The target is the PH domain of human TBC1 domain family member 2B.

Target sequence: PARLCGYLQKLSGKGPLRGYRSRWFVFDARRCYLYYFKSPQDALPLGHLDIADACFSYQGPDEAAEPGTEPPAHFQVHSAGAVTVLKAPNRQLMTYWLQELQQKRW

Starting antibody Fv, numbered sequentially along each chain: VH: EVQLVQSGAEVKKPGASVKVSCKASGYTFTDYSMHWVRQAPGQGLEWIGGIFFFADRKIYRRKFQGRVTMTADTSTSTVYMELSSLRSEDTAVYYCARNDINYFDYWGQGTLVTVSS VL: DVQVTQSPSSLSASVGDRVTITCRSSQSLLNDDGKNTLSWYLHKPGKAPQLLIYEASKRASGVPDRFSGSGSGTDFTLTISSLQPEDFATYYCMQGSSNPATFGQGTKVEIK

Computed backbone of the complex, before any changes:
């Protein structure tokens, strides 16, 4: 299977400057780390999320069933006492990331 | 204990190529990326590039793009750096360095490459 | 490229002295998680470089307590609280947040 990597939006910053920034994510299943880089061309990861004991939360499709609304594409990674909000380009890719992270960490 | 052991010193003429090896032991080889850093006489440290095993990717500093090739043999836990079209300015000690997150935690002993006519 | 600049370029000191080396980055090194992507290395000729400090302030395994790092964003400091004979070396800071990874020019600490 293909390696688990791709762009996700990462909610970063503080106060009124808090906003999504595009990051290149790469999952290392052996260490169970989800690394992020500024771009695929960067030499070293900017940081990482520890996935081994992470909890995931997200809004189910029924919770966004109001007519005319898009299904939510963001999810939360609860790890090391912190919450990281990630947003995929669409709901399908969000579900793919969640499925793959949970499947590959075992 | 983690060890990175590099090949011996090389003397080359301008225009030639050199291939330096770095054999890793004491950890799971493919868990960490491996990078190369050099130091020319009287100069500081200069990052050249790196190879990532978990992402199957290689990243080179722009000035070396086209002249450097990094490869690995996972069966022997060895990384190689080949630098072609050597110039006198390439005279340096070349180090391999293991990367964890955004820093280099273990380094090889260095390989002196001398480029002289 | 992100530039990191060290000060001083060299210094002379005696065993027991407190030594302070600074590193200034052309861009903030604070990442999304509030951690600084700045590390410090010790290098002696003929030897492998050695990681001292990562994430600006965390000591690497086996590094003595006399080494400490501080700072955030663009301004960082390595402090050796009481210089020992084995500490005479060249010290480098490095930023790892972008391509290329870049090192400071080095600070040579010499015996007085």
């Amino acid at each position: 299977p293909a390696r688990l990597c791709g762009y996700l939006q990462k909610l970063s910053g503080k106060g009124p400057l808090r906003g999504y920034r595009s990051r290149w994510f790469v999952f290392d299943a052996r260490r169970c780390y989800l690394y992020y880089f500024k771009s695929p061309q960067d030499a070293l990861p900017l940081g990482h999320l520890d996935i081994a004991d992470a909890c995931f939360s997200y809004q189910g499709p029924d919770e966004a069933a109001e007519p005319g609304t898009e299904p939510p594409a963001h999810f939360q990674v609860h790890s090391a006492g912190a919450v990281t909000v990630l947003k995929a380009p669409n709901r399908q890719l969000m579900t793919y990331w969640l499925q793959e992270l949970q499947q590959k960490r075992w | 204990e983690v060890q990175l052991v590099q090949s011996g010193a090389e003397v080359k003429k301008p225009g030639a190529s050199v291939k330096v090896s770095c054999k890793a032991s004491g950890y799971t080889f493919t868990d960490y990326s491996m990078h190369w850093v050099r130091q020319a006489p009287g100069q500081g440290l200069e990052w050249i590039g790196g190879i990532f095993f978990f992402a199957d990717r290689k990243i080179y500093r722009r000035k070396f793009q086209g002249r450097v090739t990094m490869t690995a043999d996972t069966s022997t836990s060895t990384v190689y750096m080949e630098l072609s079209s050597l110039r006198s300015e390439d005279t340096a000690v070349y180090y391999c360095a293991r990367n964890d997150i955004n820093y280099f935690d273990y380094w090889g002993q260095g390989t002196l490459v001398t480029v002289s006519s | 490229d992100v530039q990191v600049t060290q000060s001083p370029s060299s210094l002379s000191a005696s065993v027991g002295d407190r030594v302070t080396i600074t590193c200034r980055s052309s861009q903030s090194l604070l990442n999304d998680d509030g951690k600084n992507t700045l590390s410090w290395y010790l290098h002696k000729p003929g030897k492998a470089p050695q990681l001292l400090i990562y994430e600006a302030s965390k000591r690497a395994s086996g590094v003595p307590d006399r080494f400490s790092g501080s700072g955030s964003g663009t301004d960082f400091t390595l402090t050796i609280s009481s210089l020992q004979p084995e500490d005479f070396a060249t010290y480098y800071c490095m930023q790892g947040s972008s391509n290329p990874a870049t090192f400071g020019q080095g600070t040579k600490v010499e015996i007085k």

Every structure and outcome here comes from computation, and none has been measured.

What happens when we swap heavy isoleucine 59 to valine and light glycine 96 to arginine? The isoleucine rests against target Gln41, while the glycine grazes target Leu44 and Pro45. Predicted affinity decreases sharply, and the starting antibody remains the working design. The complex cannot be modelled reliably, so there are no new contacts to read, though arginine may simply be too large for a space that held glycine.

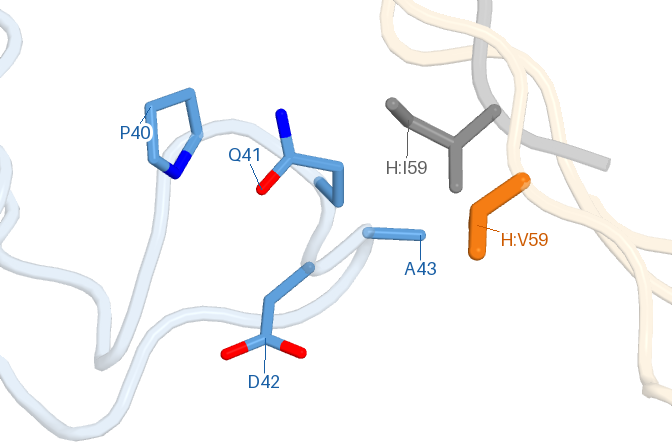
Heavy isoleucine 59 (gray) to valine (orange), with target Pro40 through Ala43 in blue. The close-ups each come from a single predicted structure, whose polar contacts are dashed; the text counts only contacts that most of the models share.

How about light threonine 37 to leucine with light alanine 101 to proline? The threonine lies against target Leu46, and the alanine just reaches target Ala43 and Leu44. Predicted affinity increases, and both swaps enter the working design. Light Leu37 stays on target Leu46, and light Pro101 settles against target Leu44. Nearby hydrogen bonds rearrange, with heavy Asn102 moving from the backbone of target Leu46 to that of Pro45. Better nonpolar cover for the two target leucines is a likely reason, though either swap could be responsible.

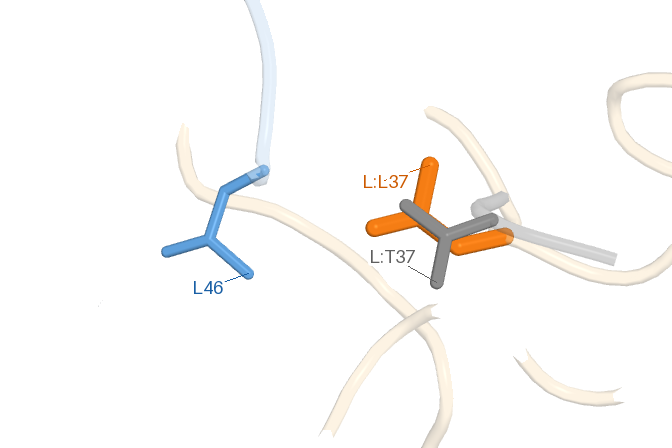
Light threonine 37 to leucine, beside target Leu46.

What comes of changing heavy isoleucine 59 to leucine and heavy aspartate 100 to glutamate? The first touches target Gln41 and Ala43, and the second forms a salt bridge with target Arg31. This step decreases predicted affinity and is dropped. The glutamate keeps the bridge and the leucine adds target Asp42 to its contacts, but heavy Asn102 loses its hydrogen bond to target Pro45. Even conservative changes in branching and length may shift how the target loop sits.

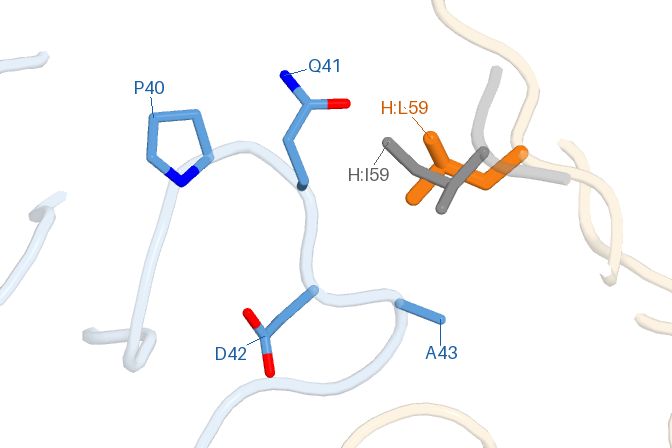
Heavy isoleucine 59 to leucine, with target Pro40 through Ala43.

What if we change light asparagine 31 to glutamate and light asparagine 99 to isoleucine? They hydrogen-bond to the target backbone at Leu46 and Ala43, respectively. Predicted affinity decreases, so both asparagines stay. Light Glu31 pairs with target Arg23, and light Ile99 bonds through its backbone to target Asp42. However, both original bonds vanish, and light Asp32 loses its salt bridge to target Lys10. Neither new side chain can donate a hydrogen bond as an amide does, which may explain the cost.

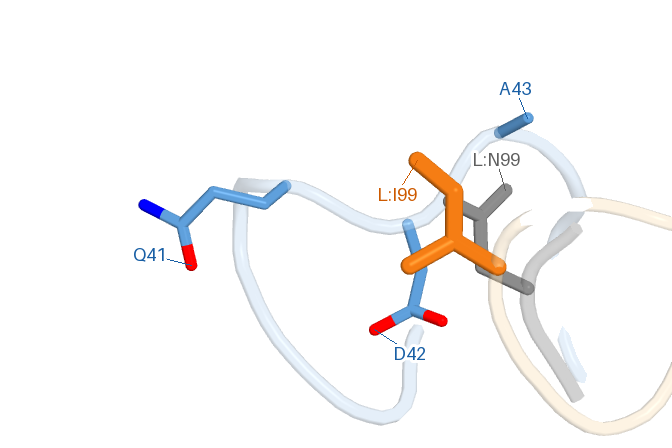
Light asparagine 99 to isoleucine, with target Gln41, Asp42 and Ala43.

How does the design respond to heavy aspartate 56 to asparagine and light aspartate 33 to lysine? Heavy Asp56 only brushes target Arg3, whereas light Asp33 has a salt bridge to target Lys10 and a hydrogen bond to target Tyr36. A large decrease in predicted affinity rules the pair out. The asparagine remains peripheral, but the lysine loses both of the aspartate's bonds. Putting a positive charge near target Lys10 is the likelier cause.

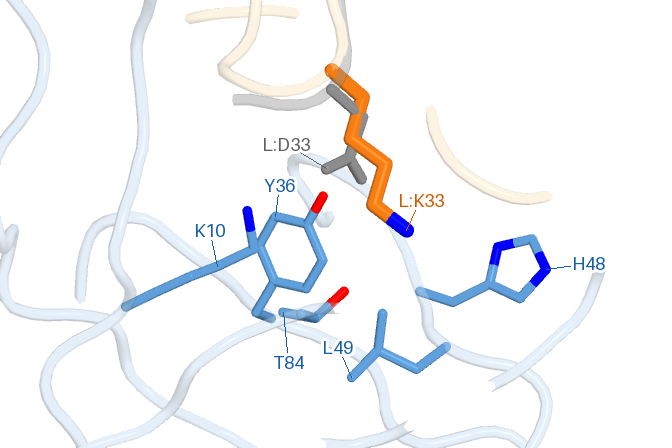
Light aspartate 33 to lysine, with target Lys10, Tyr36, His48 and Leu49.

What do heavy aspartate 31 to glutamate and light serine 97 to asparagine do? The aspartate skims target Asp28, Arg30 and Arg31, and the serine's backbone bonds to target Lys38. Predicted affinity holds about level, and neither is kept. Heavy Glu31 leans on target Arg31, while light Asn97 retains the backbone bond, which presumably depends little on the side chain.

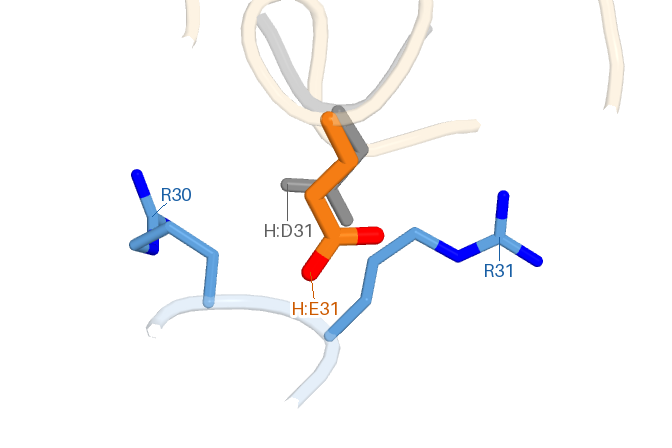
Heavy aspartate 31 to glutamate, near target Arg30 and Arg31.

And heavy phenylalanine 54 to methionine with light asparagine 99 to glutamine? The ring lies across target Val26, Asp28 and Tyr35. The asparagine touches target Asp42 and bonds to the backbone of target Ala43. Here predicted affinity increases, and the working design takes both. Light Gln99 preserves the amide's contacts. Heavy Met54 stays against target Asp28 and bonds through its backbone to target Arg3, while heavy Asp31 gains a salt bridge to target Arg30. Flexible methionine may let its loop settle better, but the glutamine could contribute too.

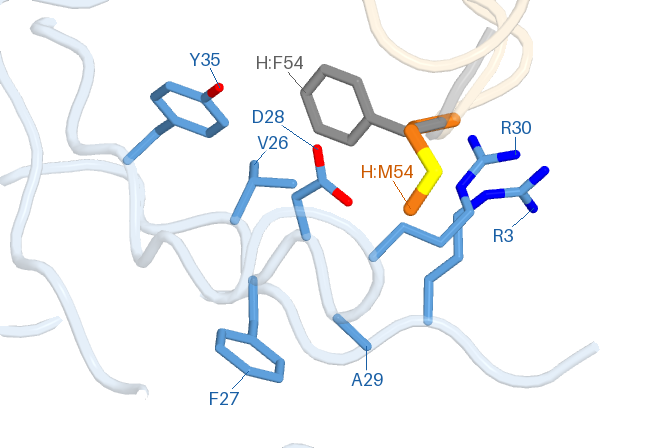
Heavy phenylalanine 54 to methionine, with target Arg3, Val26, Asp28, Arg30 and Tyr35.

What follows from heavy threonine 30 to aspartate and heavy phenylalanine 52 to isoleucine? The threonine hydrogen-bonds to target Arg30, and the phenylalanine has no consistent partner in the working design. The result is an increase in predicted affinity, and both swaps carry forward. Heavy Asp30 forms a salt bridge with target Arg30, heavy Ile52 fits against target Phe37 and Ala43, and heavy Ala55 reaches target Val26. Charge pairing, closer nonpolar fit or both probably outweigh a lost hydrogen bond between light Asp32 and target Ser12.

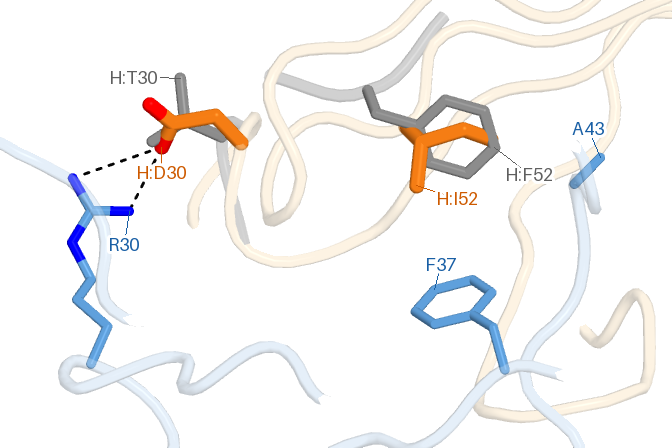
Heavy phenylalanine 52 to isoleucine and heavy threonine 30 to aspartate, with target Arg30, Phe37 and Ala43.

Where do heavy aspartate 31 to threonine and heavy isoleucine 59 to valine lead? The aspartate pairs with target Arg30 and touches Arg31, while the isoleucine meets target Gln41 and Ala43. Predicted affinity hardly moves, so the working design stands. Valine keeps those contacts, and threonine rests on target Arg30 without a salt bridge, perhaps affordable because heavy Asp30 supplies one. Since valine is tolerated here, light Arg96 looks the likelier culprit in the first step.

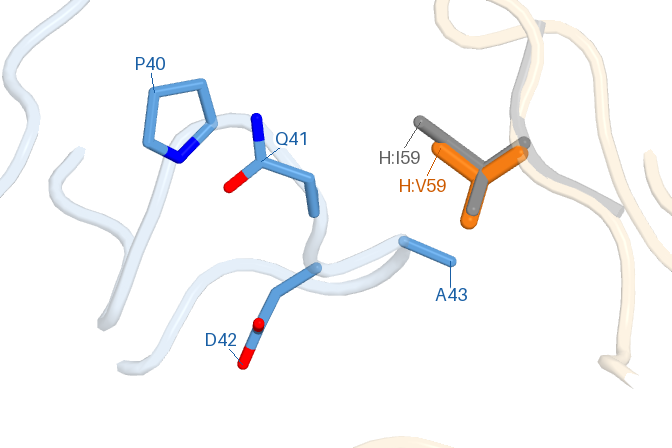
Heavy isoleucine 59 to valine, beside target Pro40 through Ala43.

What is the effect of heavy phenylalanine 104 to methionine and light aspartate 32 to proline? The phenylalanine sits against target Leu44. The aspartate bridges to target Lys10 and Arg23 and touches Ser12 and Tyr36. Predicted affinity is essentially unchanged, and the pair is set aside. Methionine scarcely reaches target Leu44, while proline meets target Ser12 and Arg21 and makes a backbone-to-backbone bond with Gly13. These new contacts may offset the lost salt bridges.

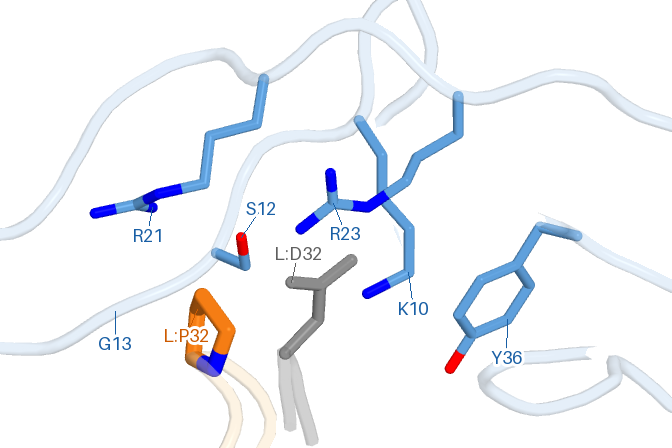
Light aspartate 32 to proline, with target Lys10, Ser12, Gly13, Arg21 and Arg23.

How do heavy aspartate 56 to tyrosine and light serine 98 to glutamine fare? The aspartate lies at the edge of target Arg3, and the serine hydrogen-bonds to target Lys38. With predicted affinity about the same, neither is adopted. Tyrosine rests on the arginine, and glutamine keeps the bond to the lysine, suggesting that both positions have room for larger side chains.

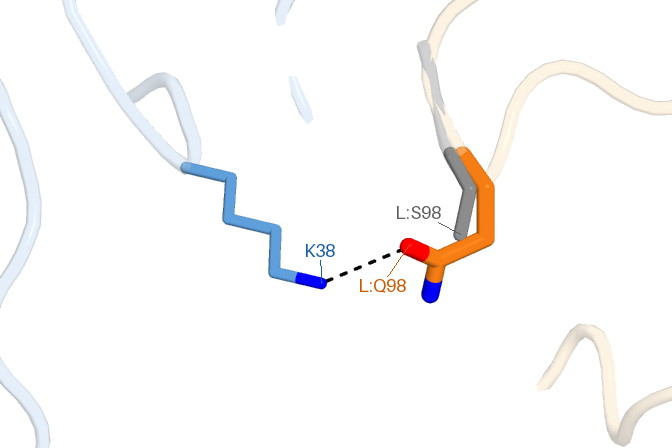
Light serine 98 to glutamine, beside target Lys38.

What about heavy aspartate 56 to proline and light serine 97 to aspartate? The old residues offer a glancing contact with target Arg3 and a backbone bond to target Lys38, respectively. Again predicted affinity stays level, leaving the working design as it is. Proline finds no lasting partner, while light Asp97 keeps the bond and adds a salt bridge to the same lysine. That bridge may only repay the cost of taking water away from both charges.

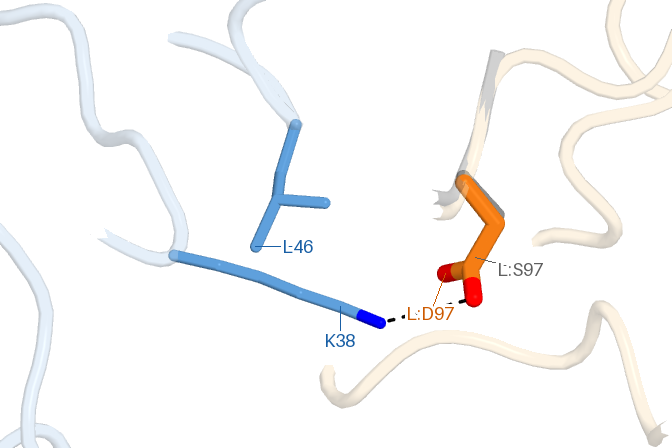
Light serine 97 to aspartate, with target Lys38 and Leu46.

What happens with heavy tyrosine 32 to phenylalanine and heavy asparagine 102 to leucine? The tyrosine lies against target Arg31, and the asparagine bonds to the backbone of target Pro45. Predicted affinity decreases, and the swaps are discarded. Phenylalanine keeps the ring's contact, but leucine trades the hydrogen bond for contact with target Leu46, whose backbone bond to light Asn31 also disappears. Nonpolar contact seems a poor substitute for those bonds.

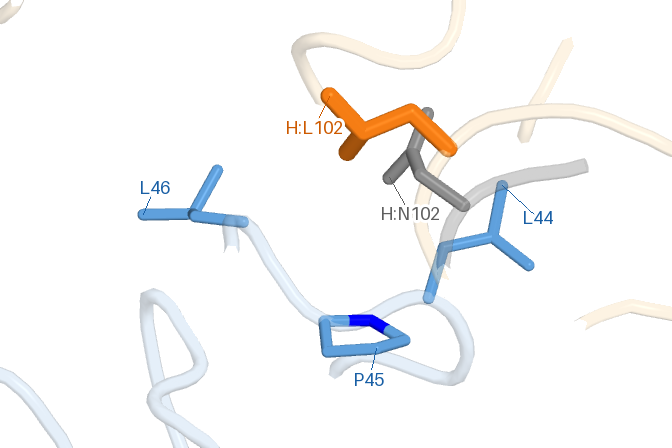
Heavy asparagine 102 to leucine, with target Leu44, Pro45 and Leu46.

How does heavy aspartate 31 to asparagine combine with heavy arginine 57 to glutamine? The aspartate engages target Arg30 and Arg31, and heavy Arg57 leans on target Pro40. There is no clear change in predicted affinity, so neither is retained. Asparagine gives up the salt bridge but still touches target Arg31, and glutamine bonds to the backbone of target Pro40. The charge at heavy position 31 again appears dispensable.

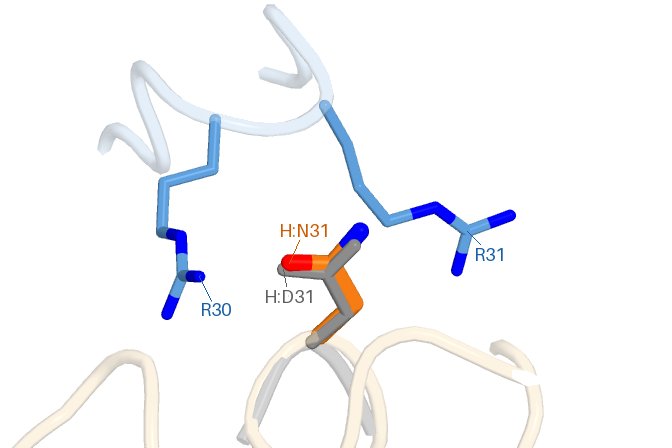
Heavy aspartate 31 to asparagine, near target Arg30 and Arg31.

What if we swap heavy histidine 35 to tyrosine and light leucine 37 to isoleucine? They sit against target Ala43 and Leu46, respectively. Predicted affinity decreases steeply, and the step is rejected. Tyrosine bonds to the backbone of target Ala43 and also reaches Leu44, but isoleucine nearly loses target Leu46, and heavy Asn102 lets go of target Pro45. The larger ring may displace the target loop, or isoleucine's earlier branch may leave it poorly covered.

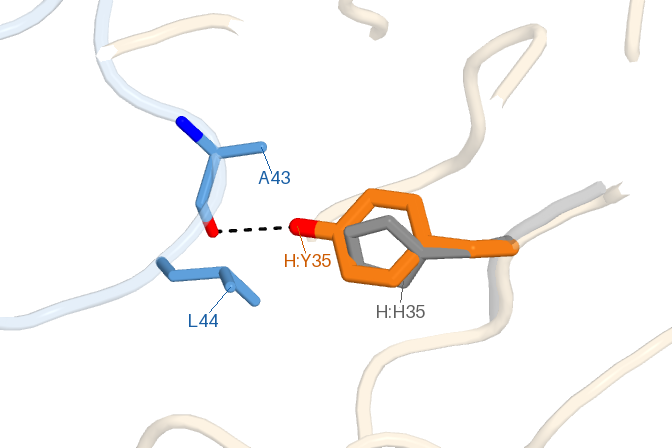
Heavy histidine 35 to tyrosine, with target Ala43 and Leu44.

What results from heavy asparagine 102 to phenylalanine and light asparagine 31 to alanine? These amides bond to the target backbone at Pro45 and Leu46, respectively. The pair decreases predicted affinity and is left behind. Phenylalanine bonds to target Pro45 through its own backbone, but alanine makes no stable contact, and heavy Ile101 slips off target Tyr33 and His48. Losing the amides probably loosens the surrounding fit.

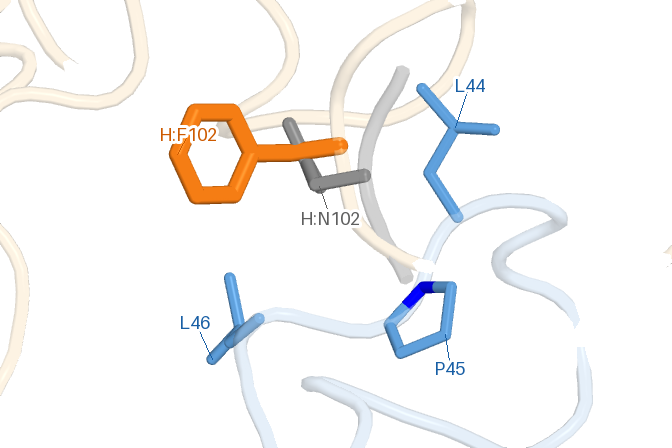
Heavy asparagine 102 to phenylalanine, with target Leu44, Pro45 and Leu46.

The best design overall is the working design from the eighth step, with a confidently modelled interface and a large increase in predicted affinity over the start. It carries heavy Asp30, Ile52 and Met54, and light Leu37, Gln99 and Pro101.

Final design: VH: EVQLVQSGAEVKKPGASVKVSCKASGYTFDDYSMHWVRQAPGQGLEWIGGIIFMADRKIYRRKFQGRVTMTADTSTSTVYMELSSLRSEDTAVYYCARNDINYFDYWGQGTLVTVSS VL: DVQVTQSPSSLSASVGDRVTITCRSSQSLLNDDGKNLLSWYLHKPGKAPQLLIYEASKRASGVPDRFSGSGSGTDFTLTISSLQPEDFATYYCMQGSSQPPTFGQGTKVEIK

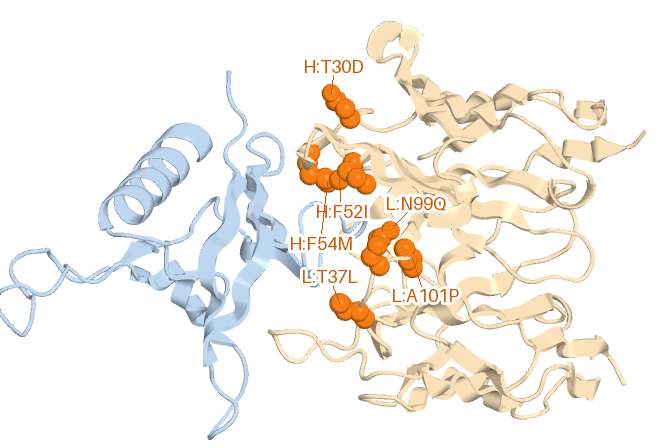
The final complex, with the target pale blue, the antibody pale orange and side chains that differ from the start as orange spheres.

For this target, the predictions favor a binder that holds its loop from Pro40 to Leu46 in two ways. Well-fitted nonpolar side chains cover it: heavy Ile52 on target Ala43, light Pro101 on target Leu44 and light Leu37 on target Leu46. Amides at heavy 102, light 31 and light 99 bond to its backbone. Around that loop, the favored design meets positive charges with acids, placing heavy Asp30 at target Arg30, heavy Asp100 at target Arg31 and light Asp33 at target Lys10. Heavy Met54 and Ile101 lie against the target's strands.

Heavy 31 and light 97 appear permissive, and extra contacts alone do not ensure higher predicted affinity. Because the swaps come in pairs, individual blame remains an inference, but the predictions argue against replacing the backbone-binding amides, putting a positive charge at light 33, or crowding the loop with bulky residues at light 96 or heavy 35.